# A nanobody interface on ribosomal silencing factor RsfS

RsfS is a bacterial protein that keeps the ribosomal subunits from joining. The site considered here spans helices, strands and loops, mixing leucines and aromatic residues with acidic side chains.

Target sequence: MDTLEKLKIALKAALDKKAENPVIIDLKDLTTLADYFLIITVNSDVHGRTIADEIRKKLKEEGIVPLNIEGYDAANWILIDYGDLIVHIFKDEFRELYNLESLWMDAPRVEIADLLPEETGV

Starting nanobody: EVQLLESGGGEVQPGGSLRLSCAASGFTFSDYFMHWYRQAPGKQREWVSTIRDDGKTFYAESVKGRFTISRDNAKNTLYLQMSSLRAEDTAVYYCARGDPLLPRPDVWGQGTLVTVKP

Here is the predicted structure of the unmutated complex.
């Protein structure tokens, strides 16, 4: 499965569970860490774990499992590593603290609307 | 090798103050986020405070207004000034080094015990 399809599945799963303020950073030309970061905000530990679980569930239905998951128990920052895609789930204060967006301010962003299905004409 | 050594723990009365120090060696201290965590008996380790490489500070709600994190990059030392201490602040306090790209600190100190007397 190509990386953009993984990204679409992860984004939809997150939004279905009320993820806030998604940002997608295109890293393909900047680092070997990943091709994309998906960064989202959650409002509680339980909310973050729920979104992590839904993303994992939906990608597993396509035969895709993460290489690693970090921070799941504390849920201040949950990192799900799929190799070419890394999903970052932050409680609000921790998103500001780590500020990955500023660290990668020169990287292109992917428009969220371009990854969502059209409401008419599927 | 990379090391973090905490000091300054001890016994204190409720409402008292204590300053913890963490001496760092084996890495470029000024390039890293530095954290304080704590672990009370029978509880999971919890985040207390972070200071970024640019000096910006962050605090857990339970300590906000009472604890102050600081760093001295010339001395490779992290500090935690604790005031208005309460019984629930009793814990082993850990210094930790953070990588901005990872949720979990990669180097931990040995911990220093803070006991707030009942």
């Amino acid at each position: 499965m190509d990386t953009l399809e993984k990204l679409k599945i992860a984004l939809k799963a997150a939004l279905d569970k009320k993820a806030e303020n998604p940002v997608i950073i295109d890293l393909k030309d900047l680092t070997t860490l990943a091709d994309y970061f998906l960064i989202i905000t959650v409002n509680s530990d339980v909310h973050g774990r729920t979104i992590a679980d839904e993303i994992r569930k939906k990608l597993k239905e396509e035969g895709i499992v993460p290489l690693n998951i970090e921070g799941y128990d504390a849920a201040n920052w949950i990192l799900i590593d799929y190799g070419d895609l890394i999903v970052h789930i932050f409680k609000d204060e921790f998103r500001e603290l780590y500020n990955l967006e500023s660290l990668w301010m020169d990287a292109p962003r992917v428009e969220i609307a371009d990854l969502l299905p059209e409401e008419t004409g599927v | 090798e990379v090391q973090l050594l905490e000091s300054g723990g001890g016994e204190v009365q409720p409402g008292g103050s204590l300053r913890l120090s963490c001496a760092a060696s084996g890495f470029t201290f000024s390039d890293y986020f530095m954290h304080w965590y704590r672990q009370a008996p029978g509880k999971q380790r919890e985040w207390v405070s972070t200071i970024r490489d640019d000096g910006k500070t962050f605090y857990a709600e339970s300590v906000k207004g009472r604890f102050t994190i600081s760093r001295d990059n010339a001395k490779n030392t992290l500090y935690l000034q604790m005031s208005s201490l309460r019984a629930e602040d009793t814990a082993v306090y850990y210094c930790a080094r953070g990588d901005p790209l990872l949720p979990r600190p990669d180097v931990w100190g040995q911990g220093t015990l803070v006991t707030v007397k009942p």

All structures and outcomes here were computed, not measured. Numbering runs sequentially along each chain rather than following an antibody scheme.

Initially, binder F33, W47, T50 and F58 gathered around target L97, while binder K56 formed a salt bridge with target E96. Each variant was compared with the reference, the best design so far, beginning with this one.

## CDR3 and the contacts around target L97

Variant 1 combined binder swaps D99S, L102G and P103R and was predicted to be harmful. Binder L102 and P103 had grazed target W77. Glycine may have loosened CDR3, but no reliable pose emerged to show this.

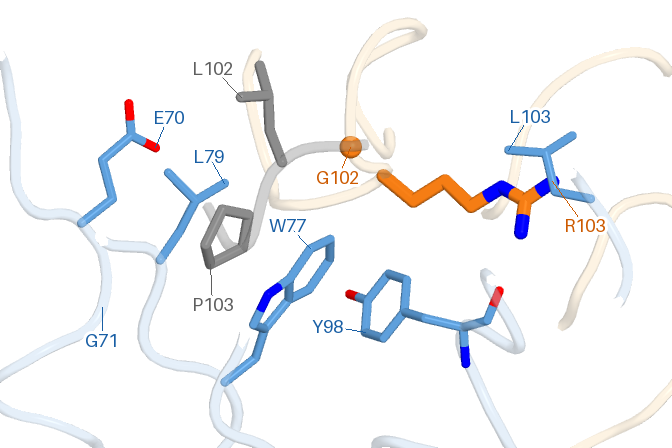
P103R and L102G overlaid on the reference pose (old side chains gray, new orange), with target W77, L79 and Y98 in blue. These views use one predicted model apiece and draw its polar contacts as dashes; the description keeps to bonds found in a majority of the models.

With R52F, L102R, P103V and R104K, predicted affinity decreased sharply. Binder L102 had lightly touched target W77 and L79, greasy neighbors that may suit arginine poorly. The variant's placement was uncertain, leaving the cause open.

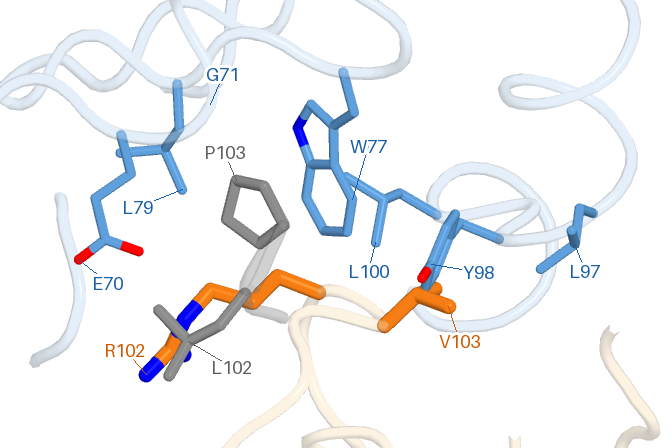
L102R and P103V on the reference pose, with target W77 and L79.

Swapping in F58R, L101M and P103L was predicted to be deleterious. Binder F58 had rested against target L97, so losing its ring plausibly cost hydrophobic contact, though the new contacts could not be established.

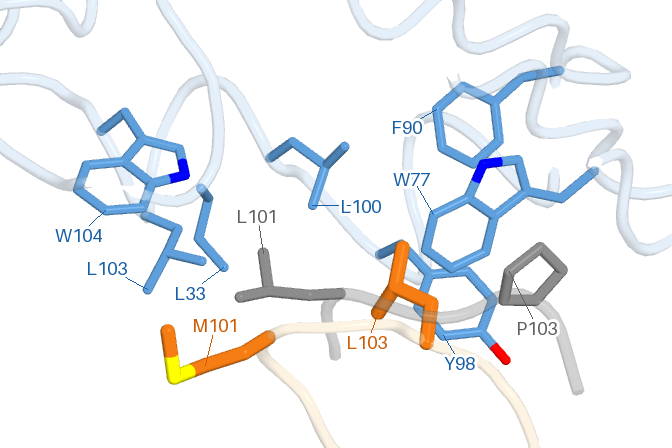
P103L and L101M on the reference pose, with target L33, W77 and W104.

Variant 4 carried F33Y, R52G, F58W and P103D, a set predicted to be damaging. It enlarged both binder phenylalanines bordering target L97 and introduced an acid facing an already acidic site. Without a dependable pose, neither explanation could be confirmed.

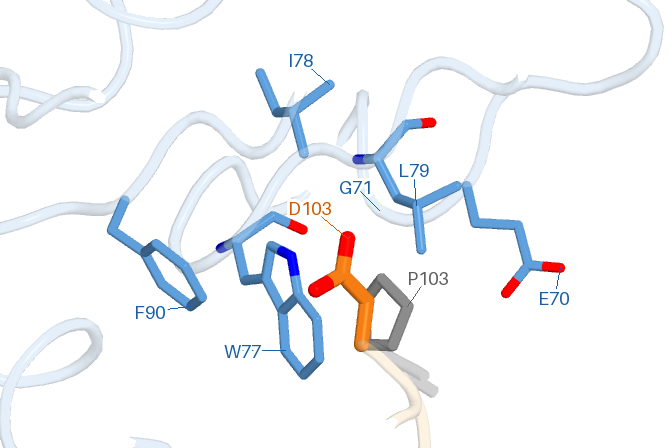
P103D on the reference pose, with target E70 and W77.

F33D, L102M and P103I were together predicted to be very harmful. Binder F33 had covered target L97 and Y98, where aspartate would be costly to bury. That was a plausible cause, although the complex was unresolved.

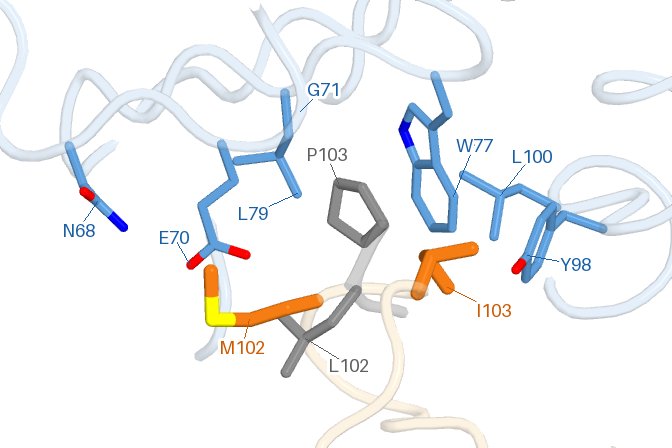
P103I and L102M on the reference pose, with target W77, L79 and Y98.

For D99S, P100V and P103R, predicted affinity decreased. Binder D99 and P100 had made no lasting target contact, and the variant had no clear pose. Removing both prolines perhaps made CDR3 too flexible.

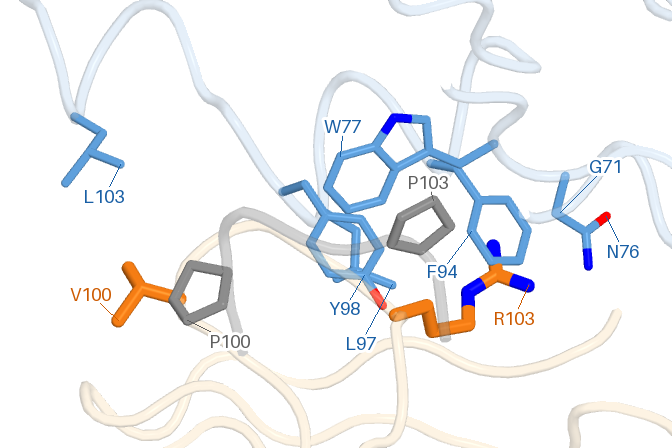
P103R and P100V on the reference pose, with target W77 and Y98.

Variant 7, with F58E, Y59W, D99S and P100D, was predicted to be deleterious. Of these binder residues, only F58 had steadily touched the target, at L97. Added acids might be repelled by target E93 and E96, but their placement remained unknown.

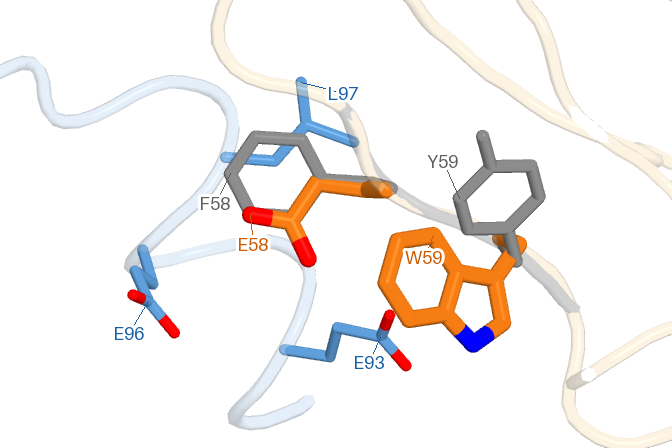
F58E and Y59W on the reference pose, with target E93, E96 and L97.

The swaps P100I, L101S, P103R and D106S were predicted to be harmful. Binder L101 had brushed target L33, L100, L103 and W104, a nonpolar patch that probably offered serine little. No trustworthy pose resulted, and the starting design remained the reference.

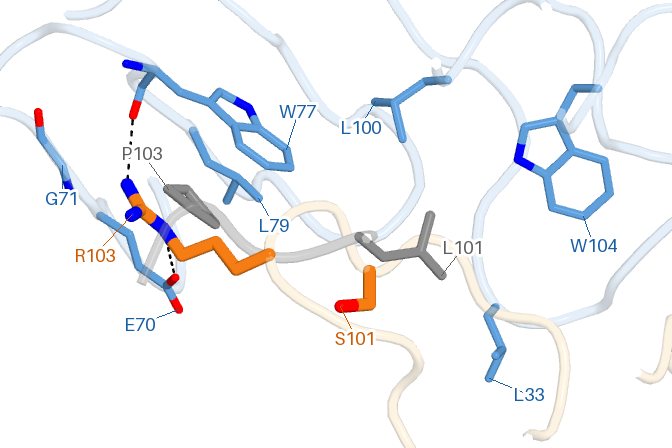
P103R and L101S with target L33, W77 and W104.

Variant 9 combined F58Y, Y59R and P103R and was predicted to be strongly beneficial. Binder Y58 kept the contact with target L97 and added E93, which binder R59 only skimmed. Where proline had grazed target W77 and Y98, binder R103 hydrogen-bonded to the backbone of target Y98 and N99 and lay against Y98 and L103. Arginine suits such a spot, with a long stem for packing and a tip that donates hydrogen bonds. Binder L101 and L102 also settled against target L33.

P103R had appeared in three losing variants, so any benefit probably depended on its companions, perhaps on leaving the rest of CDR3 intact. All three swaps were carried forward in the new reference.

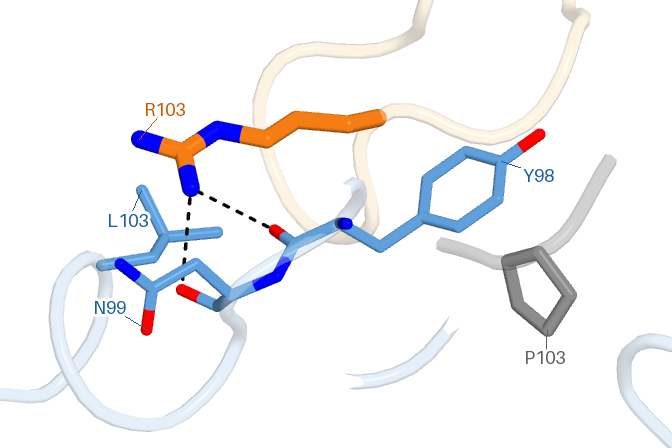
P103R with target Y98, N99 and L103, the old binder overlaid on the new pose.

## CDR2 and the hydrophobic patch around target F37

D53N, Y58F, D99S and L102G were predicted to be severely damaging. Binder L102 had been nestled against target L33, F37 and L100, and glycine left no side chain to fill that space. Binder position 58 also lost its hydroxyl. Either might have mattered, but the pose was unreliable.

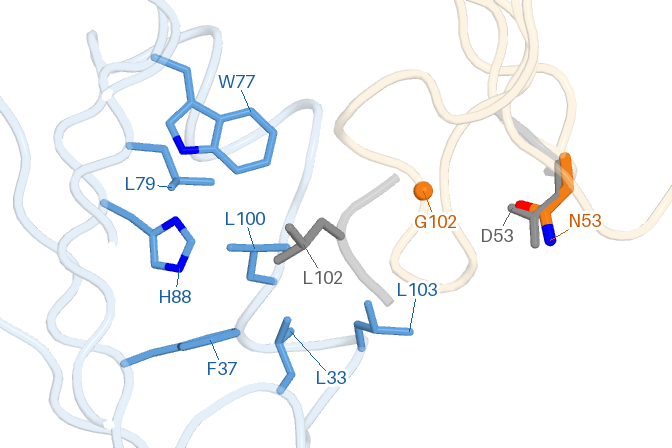
L102G and D53N on the reference pose, with target L33, F37 and L100.

With F33Y, Y58F, L102V and R104A, predicted affinity decreased greatly. Binder R104 had formed a salt bridge with target E70, hydrogen-bonded to the target W77 backbone and leaned on W77 and L79. Alanine lacks both the charge and the reach, a likely contributor, though no new contacts could be assigned.

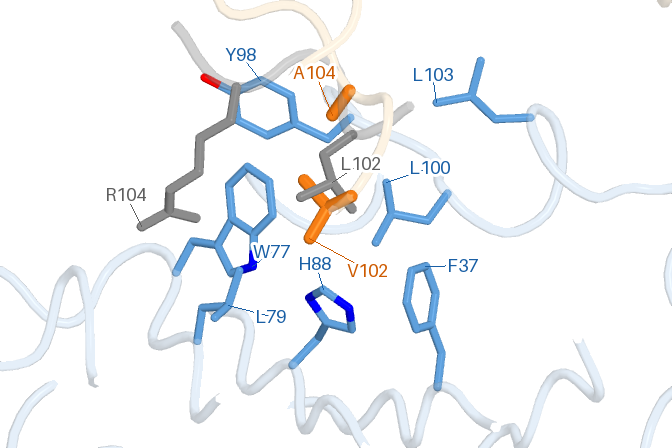
L102V and R104A with target F37, W77 and L79.

Variant 12 introduced T50I, R52I and L102I and was predicted to be highly deleterious. Binder I50 reached target Y98 as well as L97, but binder F33 lost its hold on L97, suggesting crowding. Binder I52 gave up arginine's faint contacts with target E96 and L97. Binder I102 kept target F37 and L100 while trading L33 for W77 and H88. The new packing apparently did not repay these losses, and the reference stood.

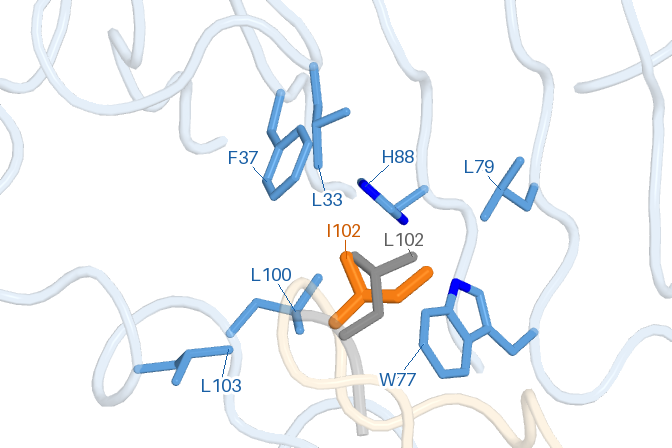
L102I with target L33, F37, W77 and H88.

Variant 13 introduced Y58W, R59Y, D99S and L102M and was predicted to be advantageous. The broader ring of binder W58 covered target E96 alongside E93 and L97. Binder M102 kept target L33 and F37 and exchanged L100 for L79, its flexible chain perhaps fitting the patch more closely. Binder Y59 and S99 made no persistent target contact. No single swap could be credited, and all four entered the new reference.

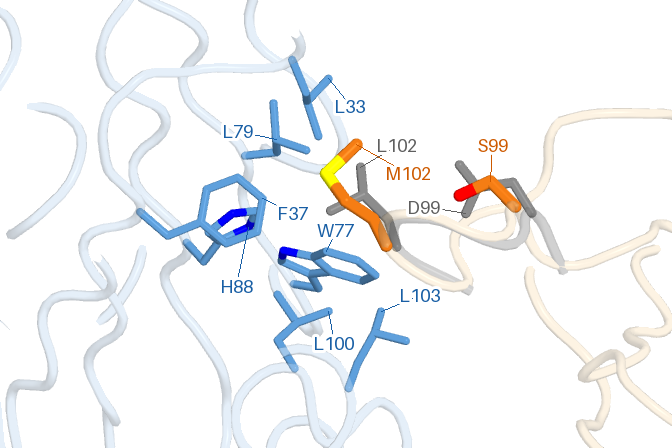
L102M and D99S with target L33, F37 and L79.

## Binder position 58 and the CDR3 tip

W58F, P100I, M102L and D106S were predicted to be very damaging. They shrank the ring spanning target E93, E96 and L97, replaced the methionine touching target L79, and removed a proline that may have shaped CDR3. The variant could not be placed with confidence.

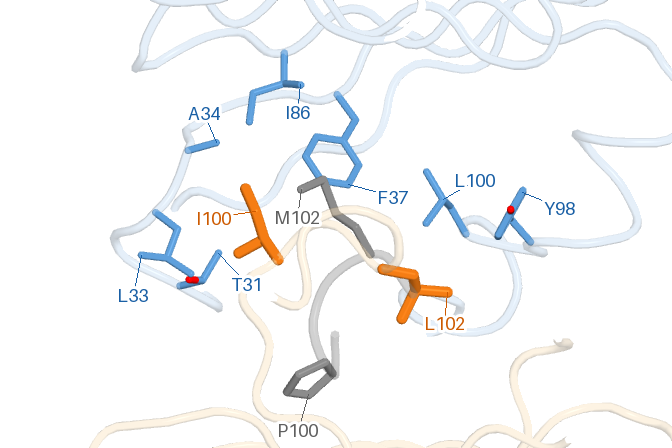
M102L and P100I with target L33, F37 and L100.

Predicted affinity for W58F, P100I, L101S and D106G decreased steeply. Binder L101 had pressed against target L33 and W104, with its backbone hydrogen-bonded to W104. Serine could in principle keep that bond but little of the packing, and the uncertain pose left this untested.

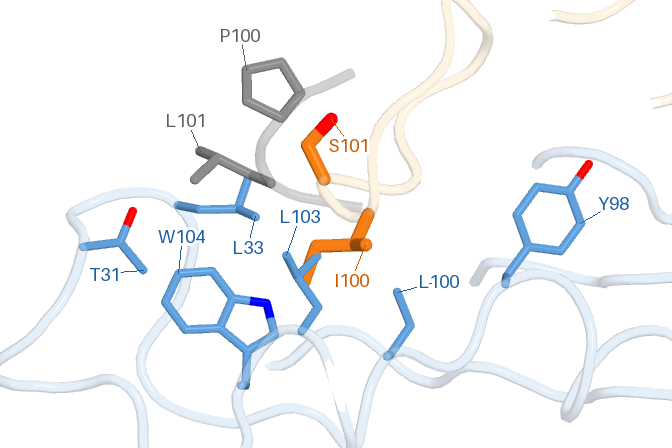
L101S and P100I on the reference pose, with target L33, L103 and W104.

The combination F33Y, W58L, L101V and M102D was predicted to be strongly harmful. Binder M102 had sat among target L33, F37 and L79, probably a poor home for aspartate's charge, and binder positions 58 and 101 both lost bulk. No credible pose was available to separate these effects.

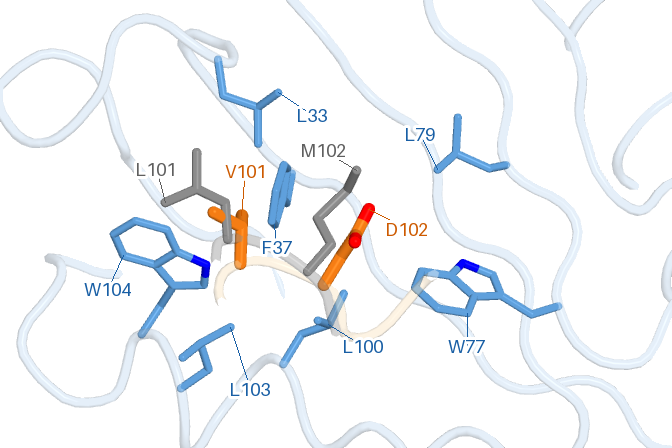
M102D and L101V on the reference pose, with target L33, F37 and L79.

## The whole interface

Variant 13 was the best design overall, with predicted affinity far above the start. Its net swaps were F58W, D99S, L102M and P103R, since position 59 had returned to tyrosine.

Final nanobody: EVQLLESGGGEVQPGGSLRLSCAASGFTFSDYFMHWYRQAPGKQREWVSTIRDDGKTWYAESVKGRFTISRDNAKNTLYLQMSSLRAEDTAVYYCARGSPLMRRPDVWGQGTLVTVKP

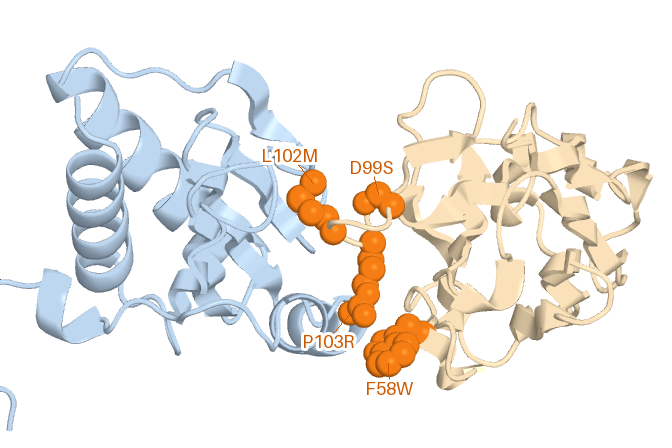
The final complex, with the target pale blue, the binder pale orange and side chains changed from the start as orange spheres.

The predictions favored an aromatic rim around target L97, built from binder F33, W47 and W58, with a small threonine at 50. Binder H35 joined F33 against target Y98. Polar contacts lined the edges, where binder R52 and K56 engaged the backbone and charge of target E96, and binder Q44 hydrogen-bonded to target D73.

In CDR3, they favored two hydrophobic residues followed by two arginines: L101 against target L33 and W104, M102 against target L33, F37 and L79, R103 at the backbone of target Y98 and N99, and R104 paired with target E70.

Because swaps always came in groups, the cautions are inferences. The predictions disfavored variants with charge at binder positions 33, 58 or 102, smaller side chains at 101 or 102, or replacements for P100 or R104.